Interviewer: The target is histidine-containing phosphotransfer protein 4-like from Alnus glutinosa: MASKSLEQQIATIRQSLFTEELILDEQFAKLEELEGEDDPNFAENFANIYLSESTKYIDTIEQTFEAIALDVAKLDECLDSFQRDSACLGANKVIIEITKMLHCCRRGDMEG

The starting nanobody, numbered sequentially, is: EVQLVESGGGLVQAGGSLRLSCVASGISADLQTAAWYRQPPGNERDWVATIFGSLVKYADSVKGRFTVSRDNAKNTLYLQMNSLEPEDTATYYCWDRYNKIWGQGTLVTVSS

Here is the predicted structure of the unmutated complex.
């Protein structure tokens, strides 16, 4: 019964990555303002990279929780990177779940 | 008011490695949306890599040999250059995409 809330958090993140509302239209427009001659498709390019790398972050989180001994340092590193990427992109629903996980990780309360 | 200072350039033999640093100072200098460029002698600046949060996109010519990372506590962006080739000889520049500020550059010379 332990880790059911964590499994639900992971499932919520996975579901959020495939919705049309991952990035609000206003936030995507702000990313488009960073486009220039050197990368005219900056927003689209980094949104695509984010989706690909997010799958890897989720796999790492799952593997860390499936290990016999929880590697808290590896989990913290992964969650911190995922949070920063999500914040830069404006993926607010993903940020909410990652922030909950980071709070638990840094308090040593990974069962809850 | 944002300033970028690159360092770590020098002379290195082909096949060698160097790590460049870009230290950002000033208000709002966090290098979350930044890039590395290089200017070979007598040529135009070429894009090397872009960082967005923890996500990085590389030019094909450096992919697999160069790695970008950032130390958020030190507000420093790094470019680890491995398997250097004479064609990597250039002045390397750090660019803050959000603030549109360039550093002064650091010269890398790769001898055969």
């Amino acid at each position: 019964m332990a880790s059911k809330s964590l499994e639900q958090q992971i499932a919520t993140i996975r579901q959020s990555l495939f919705t049309e509302e991952l990035i609000l239209d206003e936030q995507f427009a702000k990313l488009e303002e960073l486009e220039g001659e050197d990368d005219p498709n900056f927003a689209e390019n980094f949104a695509n990279i984010y989706l690909s790398e997010s799958t890897k972050y989720i796999d790492t989180i799952e593997q860390t929780f499936e290990a016999i001994a929880l590697d808290v340092a590896k989990l913290d590193e992964c969650l911190d990177s995922f949070q920063r990427d999500s914040a830069c992109l404006g993926a607010n629903k993903v940020i909410i779940e990652i922030t909950k996980m980071l709070h638990c990780c840094r308090r040593g309360d990974m069962e809850g | 008011e944002v300033q970028l200072v690159e360092s770590g350039g020098g002379l290195v033999q082909a096949g060698g490695s160097l790590r460049l640093s870009c230290v950002a100072s000033g208000i709002s200098a966090d290098l979350q949306t930044a890039a590395w460029y290089r200017q070979p002698p007598g040529n135009e600046r070429d894009w090397v890599a872009t960082i967005f949060g923890s996500l990085v996109k590389y030019a094909d010519s450096v992919k697999g040999r160069f790695t970008v990372s950032r130390d958020n506590a030190k507000n420093t962006l790094y470019l680890q250059m491995n398997s250097l080739e004479p064609e990597d000889t250039a002045t390397y520049y750090c660019w803050d995409r959000y603030n549109k500020i360039w550093g002064q550059g650091t010269l890398v010379t790769v001898s055969s």

Designer: Every structure and effect on binding here comes from computation, not measurement.

Interviewer: Round one changes the binder by Q32W+F52W+G53S+L55V. What do the original residues touch?

Designer: In CDR2, F52 rests against target L31, F42, F46, C88 and L89, and L55 against F46, I49, Y50, E53 and D85. Q32 and G53 only graze the target, near C88. The variant is expected to be a much weaker binder. It has no reliable pose, so no single mutation can be blamed.

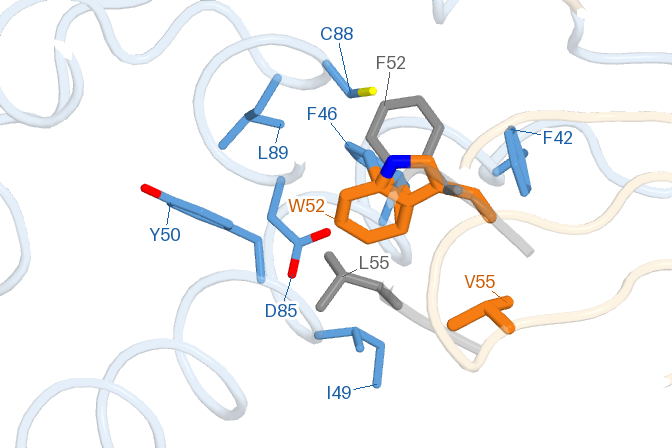
F52W and L55V near target F42, F46 and L89, with old side chains gray, new ones orange and target residues blue. The close-ups each come from a single predicted structure, whose polar contacts are dashed; some don't hold up in repeat predictions, and the text doesn't count them.

Interviewer: What about R97K in CDR3?

Designer: R97 hydrogen-bonds to the target's L34 backbone, leans on L34 and F42, and forms a salt bridge with D38. The swap is computed to be favorable and becomes the current lead. Lysine keeps everything except the salt bridge, so the contacts don't explain the gain.

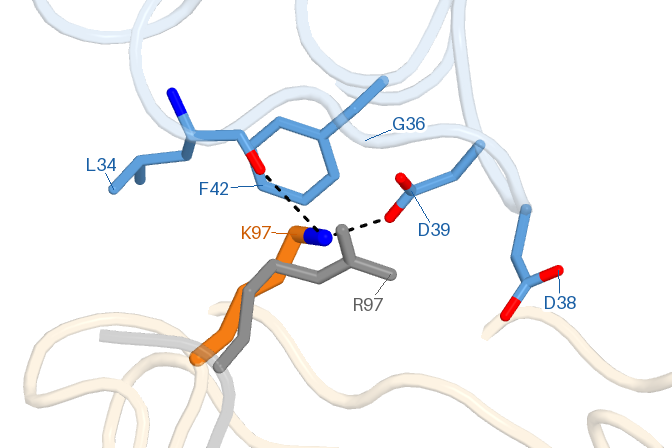
R97K beside target L34, D38 and F42.

Interviewer: And T50M?

Designer: T50, in CDR2, touches target F46. Methionine is expected to reduce affinity. It still meets F46, and binder Q32 gains target C88, but binder K57 loses F46 and I49. The longer side chain may disturb its neighbor.

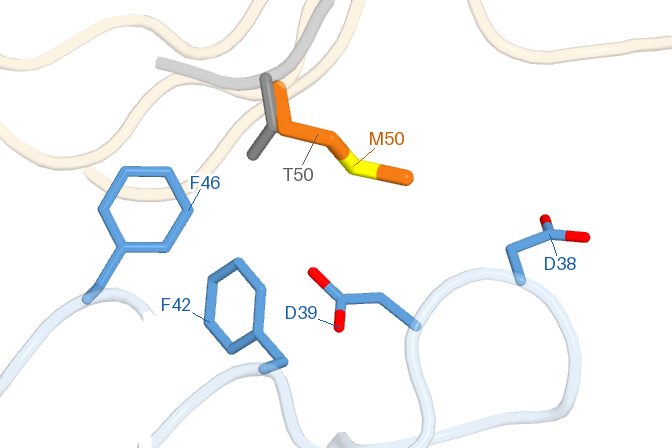
T50M near target F42 and F46.

Interviewer: Next comes F52T+L55P+K97Q+K100R.

Designer: F52 and L55 cover the target's hydrophobic patch, K97 holds its L34 backbone, and K100 brushes its E33. Together these are computed to be highly unfavorable. No dependable complex emerges, perhaps because several anchors change at once.

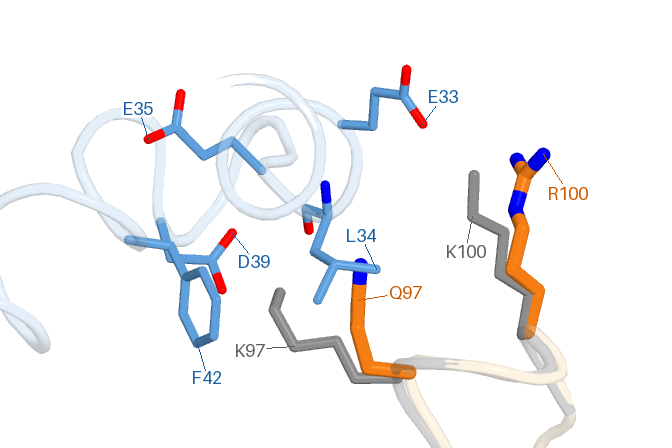
K97Q and K100R, overlaid on the earlier design's pose, near target E33, L34 and F42.

Interviewer: How about F52L+S54G+K97G+Y98N?

Designer: Besides F52 and K97, this changes S54, which hydrogen-bonds to target Y57 and D85, and Y98, which skims target L34. We expect a far weaker binder. L52 misses F42 and L89, G54 keeps only a backbone bond to D85, and G97 and N98 make no lasting contact. Those combined losses probably outweigh a few new contacts elsewhere.

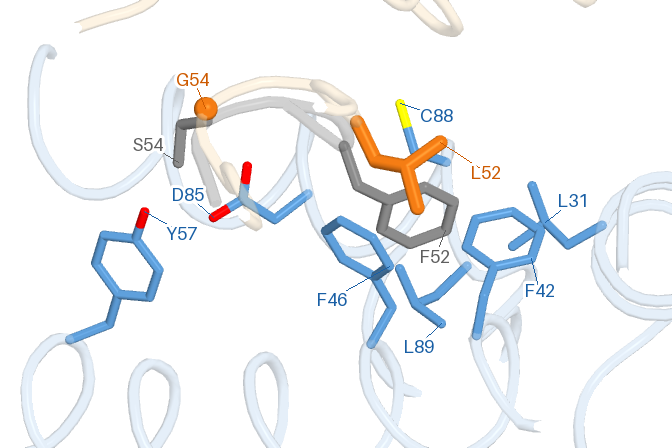
F52L and S54G among target F42, Y57, D85 and L89.

Interviewer: What does F52M do alone?

Designer: It replaces the ring lying among target L31, F42, F46, C88 and L89. This is expected to enhance affinity, and it joins R97K in the current lead. Methionine keeps all but F42, which binder T50 picks up. A flexible, unbranched hydrophobic chain may fit this patch better than a rigid ring.

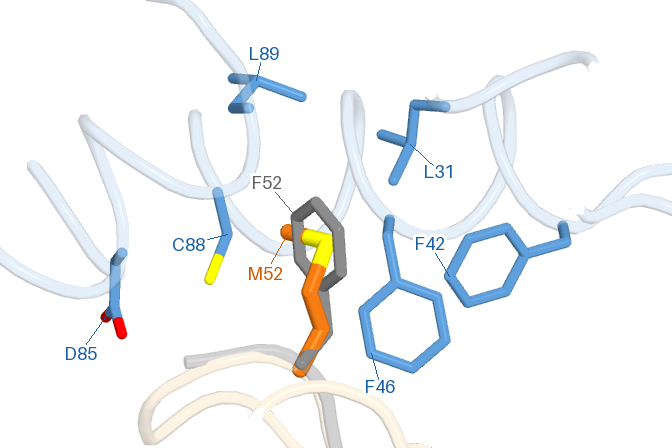
F52M amid target L31, F46, C88 and L89.

Interviewer: Does the charge reversal K57D matter?

Designer: Binder K57 lies along target N45, F46 and I49. Predicted affinity is about the same, so lysine stays. Aspartate still touches F46 and I49, suggesting that positive charge is dispensable here.

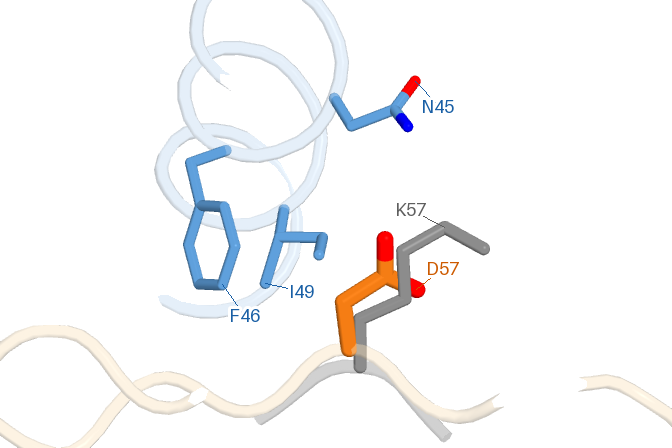
K57D alongside target N45, F46 and I49.

Interviewer: What happens with G53A?

Designer: G53 has only glancing contact with target D85 and C88. The mutation is computed to be neutral and isn't kept. Alanine settles against R84, D85 and C88, so a methyl group apparently fits without adding much.

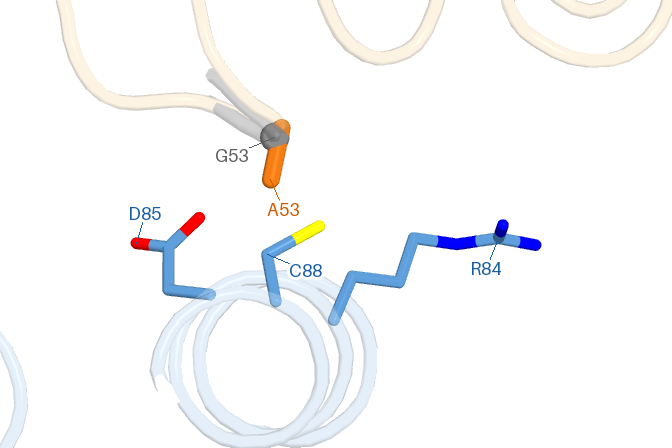
G53A facing target R84, D85 and C88.

Interviewer: And G53V?

Designer: Replacing that same glycine beside target D85 and C88 is expected to give a weaker binder. Valine meets R84 and C88 but not D85, and the binder's framework N72 loses target R84. The branched side chain is probably too bulky this close to the helix.

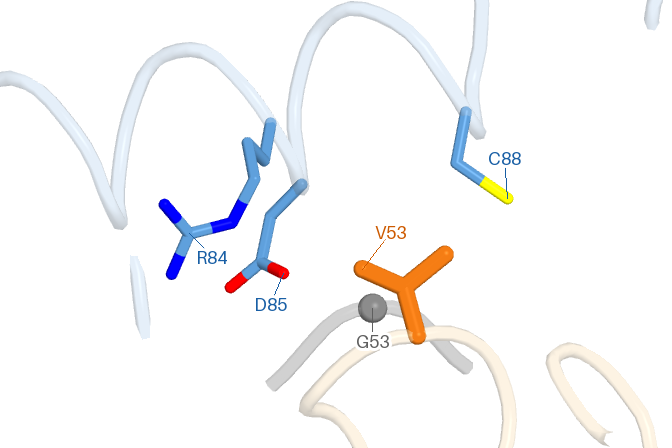
G53V next to target R84, D85 and C88.

Interviewer: Take T50Y+S54D+L55I+K57R.

Designer: T50, L55 and K57 all touch target F46, while S54 bonds to target Y57 and D85. The set is expected to reduce affinity sharply, and no credible pose is found. Aspartate could repel D85 and tyrosine could crowd F46, but neither effect is isolated.

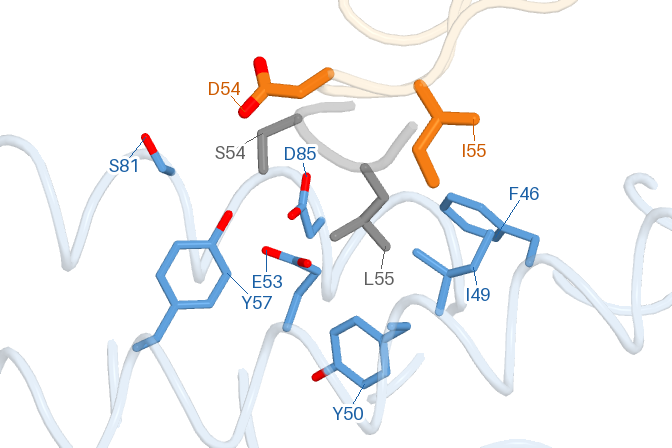
L55I and S54D near target F46, I49, Y57 and D85.

Interviewer: What about Q32V+T33I+G53A+V56T?

Designer: In CDR1, T33 sits on target F42 and Q32 grazes R84 and C88. In CDR2, G53 skims target D85 and C88, and V56 skims F46. The result is expected to be a stronger binder, so all four enter the current lead. I33 spans L34 and F42, A53 meets R84 and D85, and binder Y98 now rests on L34, while V32 and T56 remain peripheral. Better hydrophobic cover of L34 is a plausible reason, though no one mutation can take the credit.

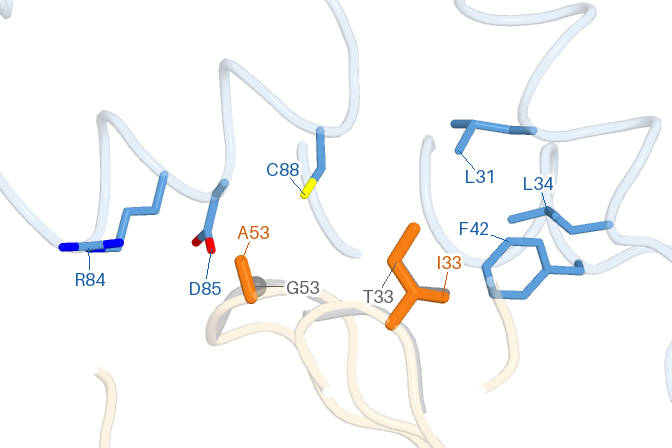
T33I and G53A with target L34, F42, R84 and D85.

Interviewer: Then I33A+M52H+L55F+Y98H?

Designer: I33 and Y98 share target L34, and M52 and L55 flank target F46. The combination is computed to be strongly unfavorable. Its placement is too uncertain to read contacts, but reshaping so much hydrophobic surface may spoil the fit.

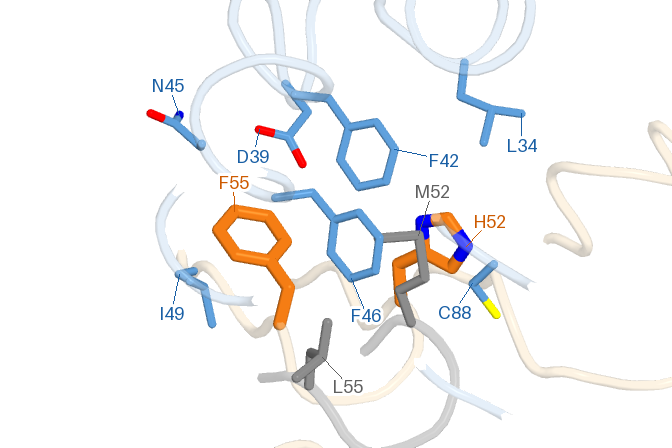
L55F and M52H near target F46, I49 and C88.

Interviewer: How does A53P fare?

Designer: A53 nestles against target R84 and D85. With proline we expect a much weaker binder, and the model cannot place it with confidence. Proline restricts the backbone and lacks an amide hydrogen, which might distort the turn carrying binder S54.

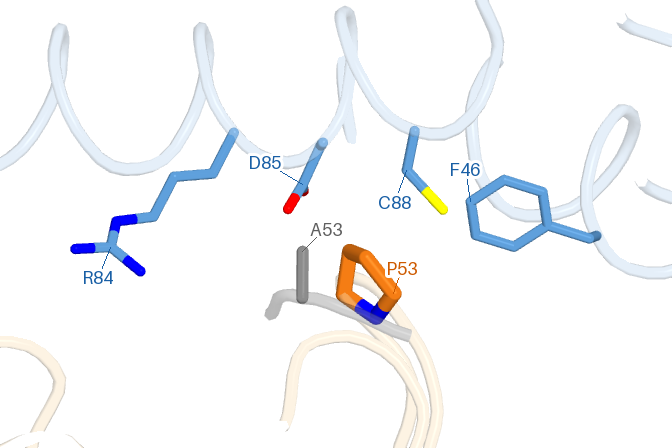
A53P close to target R84, D85 and C88.

Interviewer: And S28I+A29V+K57D+Y98S?

Designer: S28 and A29 have no steady partners, K57 lines target N45, F46 and I49, and Y98 touches target L34. Computed affinity hardly moves, and the current lead stands. I28 and V29 stay out of contact, D57 retains F46 and I49, and S98 only brushes L34. These positions seem forgiving.

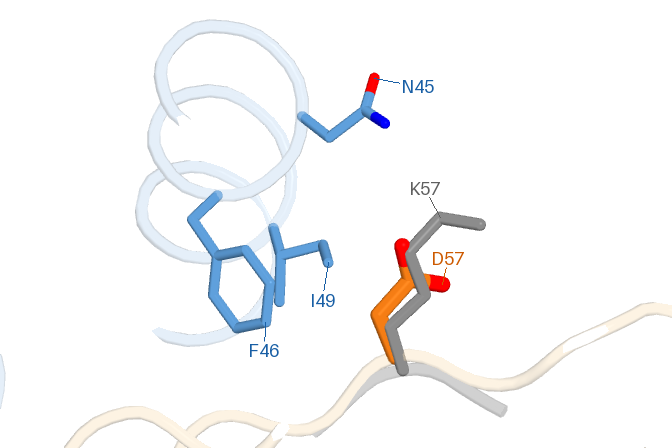
K57D by target N45, F46 and I49.

Interviewer: Consider T50R+A53D+S54T+Y98F.

Designer: The original residues meet target F46, the R84 and D85 pair, Y57 and D85, and L34, respectively. A large reduction in affinity is expected, with no trustworthy pose. Putting charges beside hydrophobic F46 and acidic D85 could be costly, though the effects can't be separated.

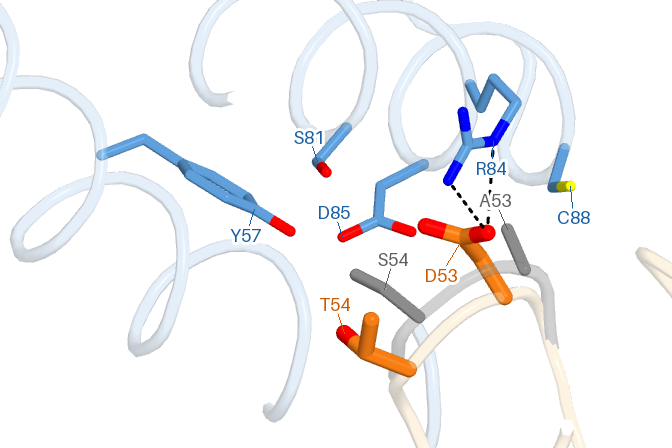
A53D and S54T near target Y57, R84 and D85.

Interviewer: What about T50V by itself?

Designer: T50 contacts target F46. The change is computed to be very unfavorable, leaving no convincing pose. Valine is nearly threonine's size, so the hydroxyl may matter, and every replacement here removes or relocates it. However, T50 shows no hydrogen bond to the target, so its contacts don't explain the loss.

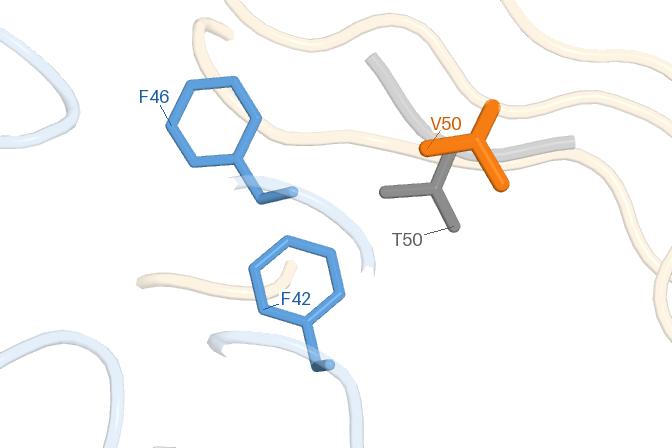
T50V beside target F42 and F46.

Interviewer: And Y98R?

Designer: Y98 leans on target L34. Predicted binding is essentially unchanged, so tyrosine stays. Arginine merely grazes L34 and C88, suggesting that the ring contributes little.

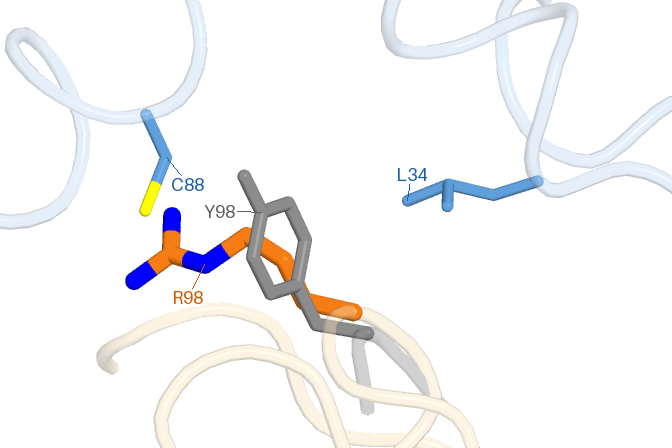
Y98R near target L34 and C88.

Interviewer: Which design is best overall?

Designer: The one carrying Q32V+T33I+F52M+G53A+V56T+R97K. It has a confidently modelled interface and is expected to be a far stronger binder than the start.

Its sequence is: EVQLVESGGGLVQAGGSLRLSCVASGISADLVIAAWYRQPPGNERDWVATIMASLTKYADSVKGRFTVSRDNAKNTLYLQMNSLEPEDTATYYCWDKYNKIWGQGTLVTVSS

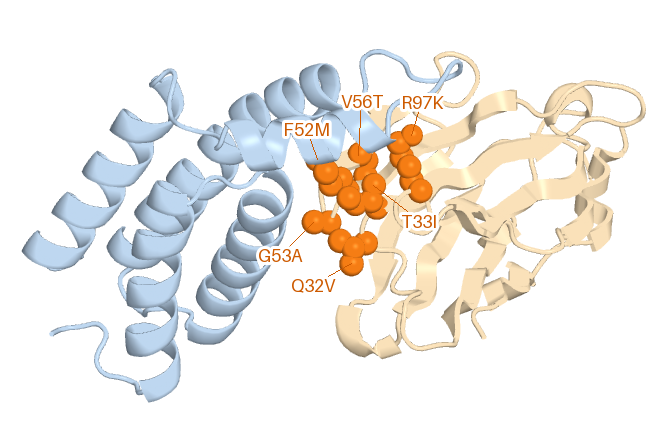
The whole final complex, with the target pale blue, the binder pale orange and side chains differing from the start as orange spheres.

Interviewer: So what does this target want from a binder?

Designer: The predictions favor hydrophobic cover of its helices, edged by hydrogen bonds. Binder M52 offers a flexible chain to target F46, C88 and L89, L55 covers F46, I49 and Y50, and I33 spans L34 and F42. Around them, binder S54 bonds to target Y57 and D85, framework Y37 bonds to D38, and K97 bonds to the L34 backbone while pairing with D39. The support for I33, S54 and L55 comes only from contacts and grouped mutations, and Y37 is never varied.

They also favor threonine at binder position 50 and glycine or alanine at 53, while 57 and 98 tolerate quite different side chains. They argue against methionine or valine at 50, valine or proline at 53, and changing several CDR2 anchors at once.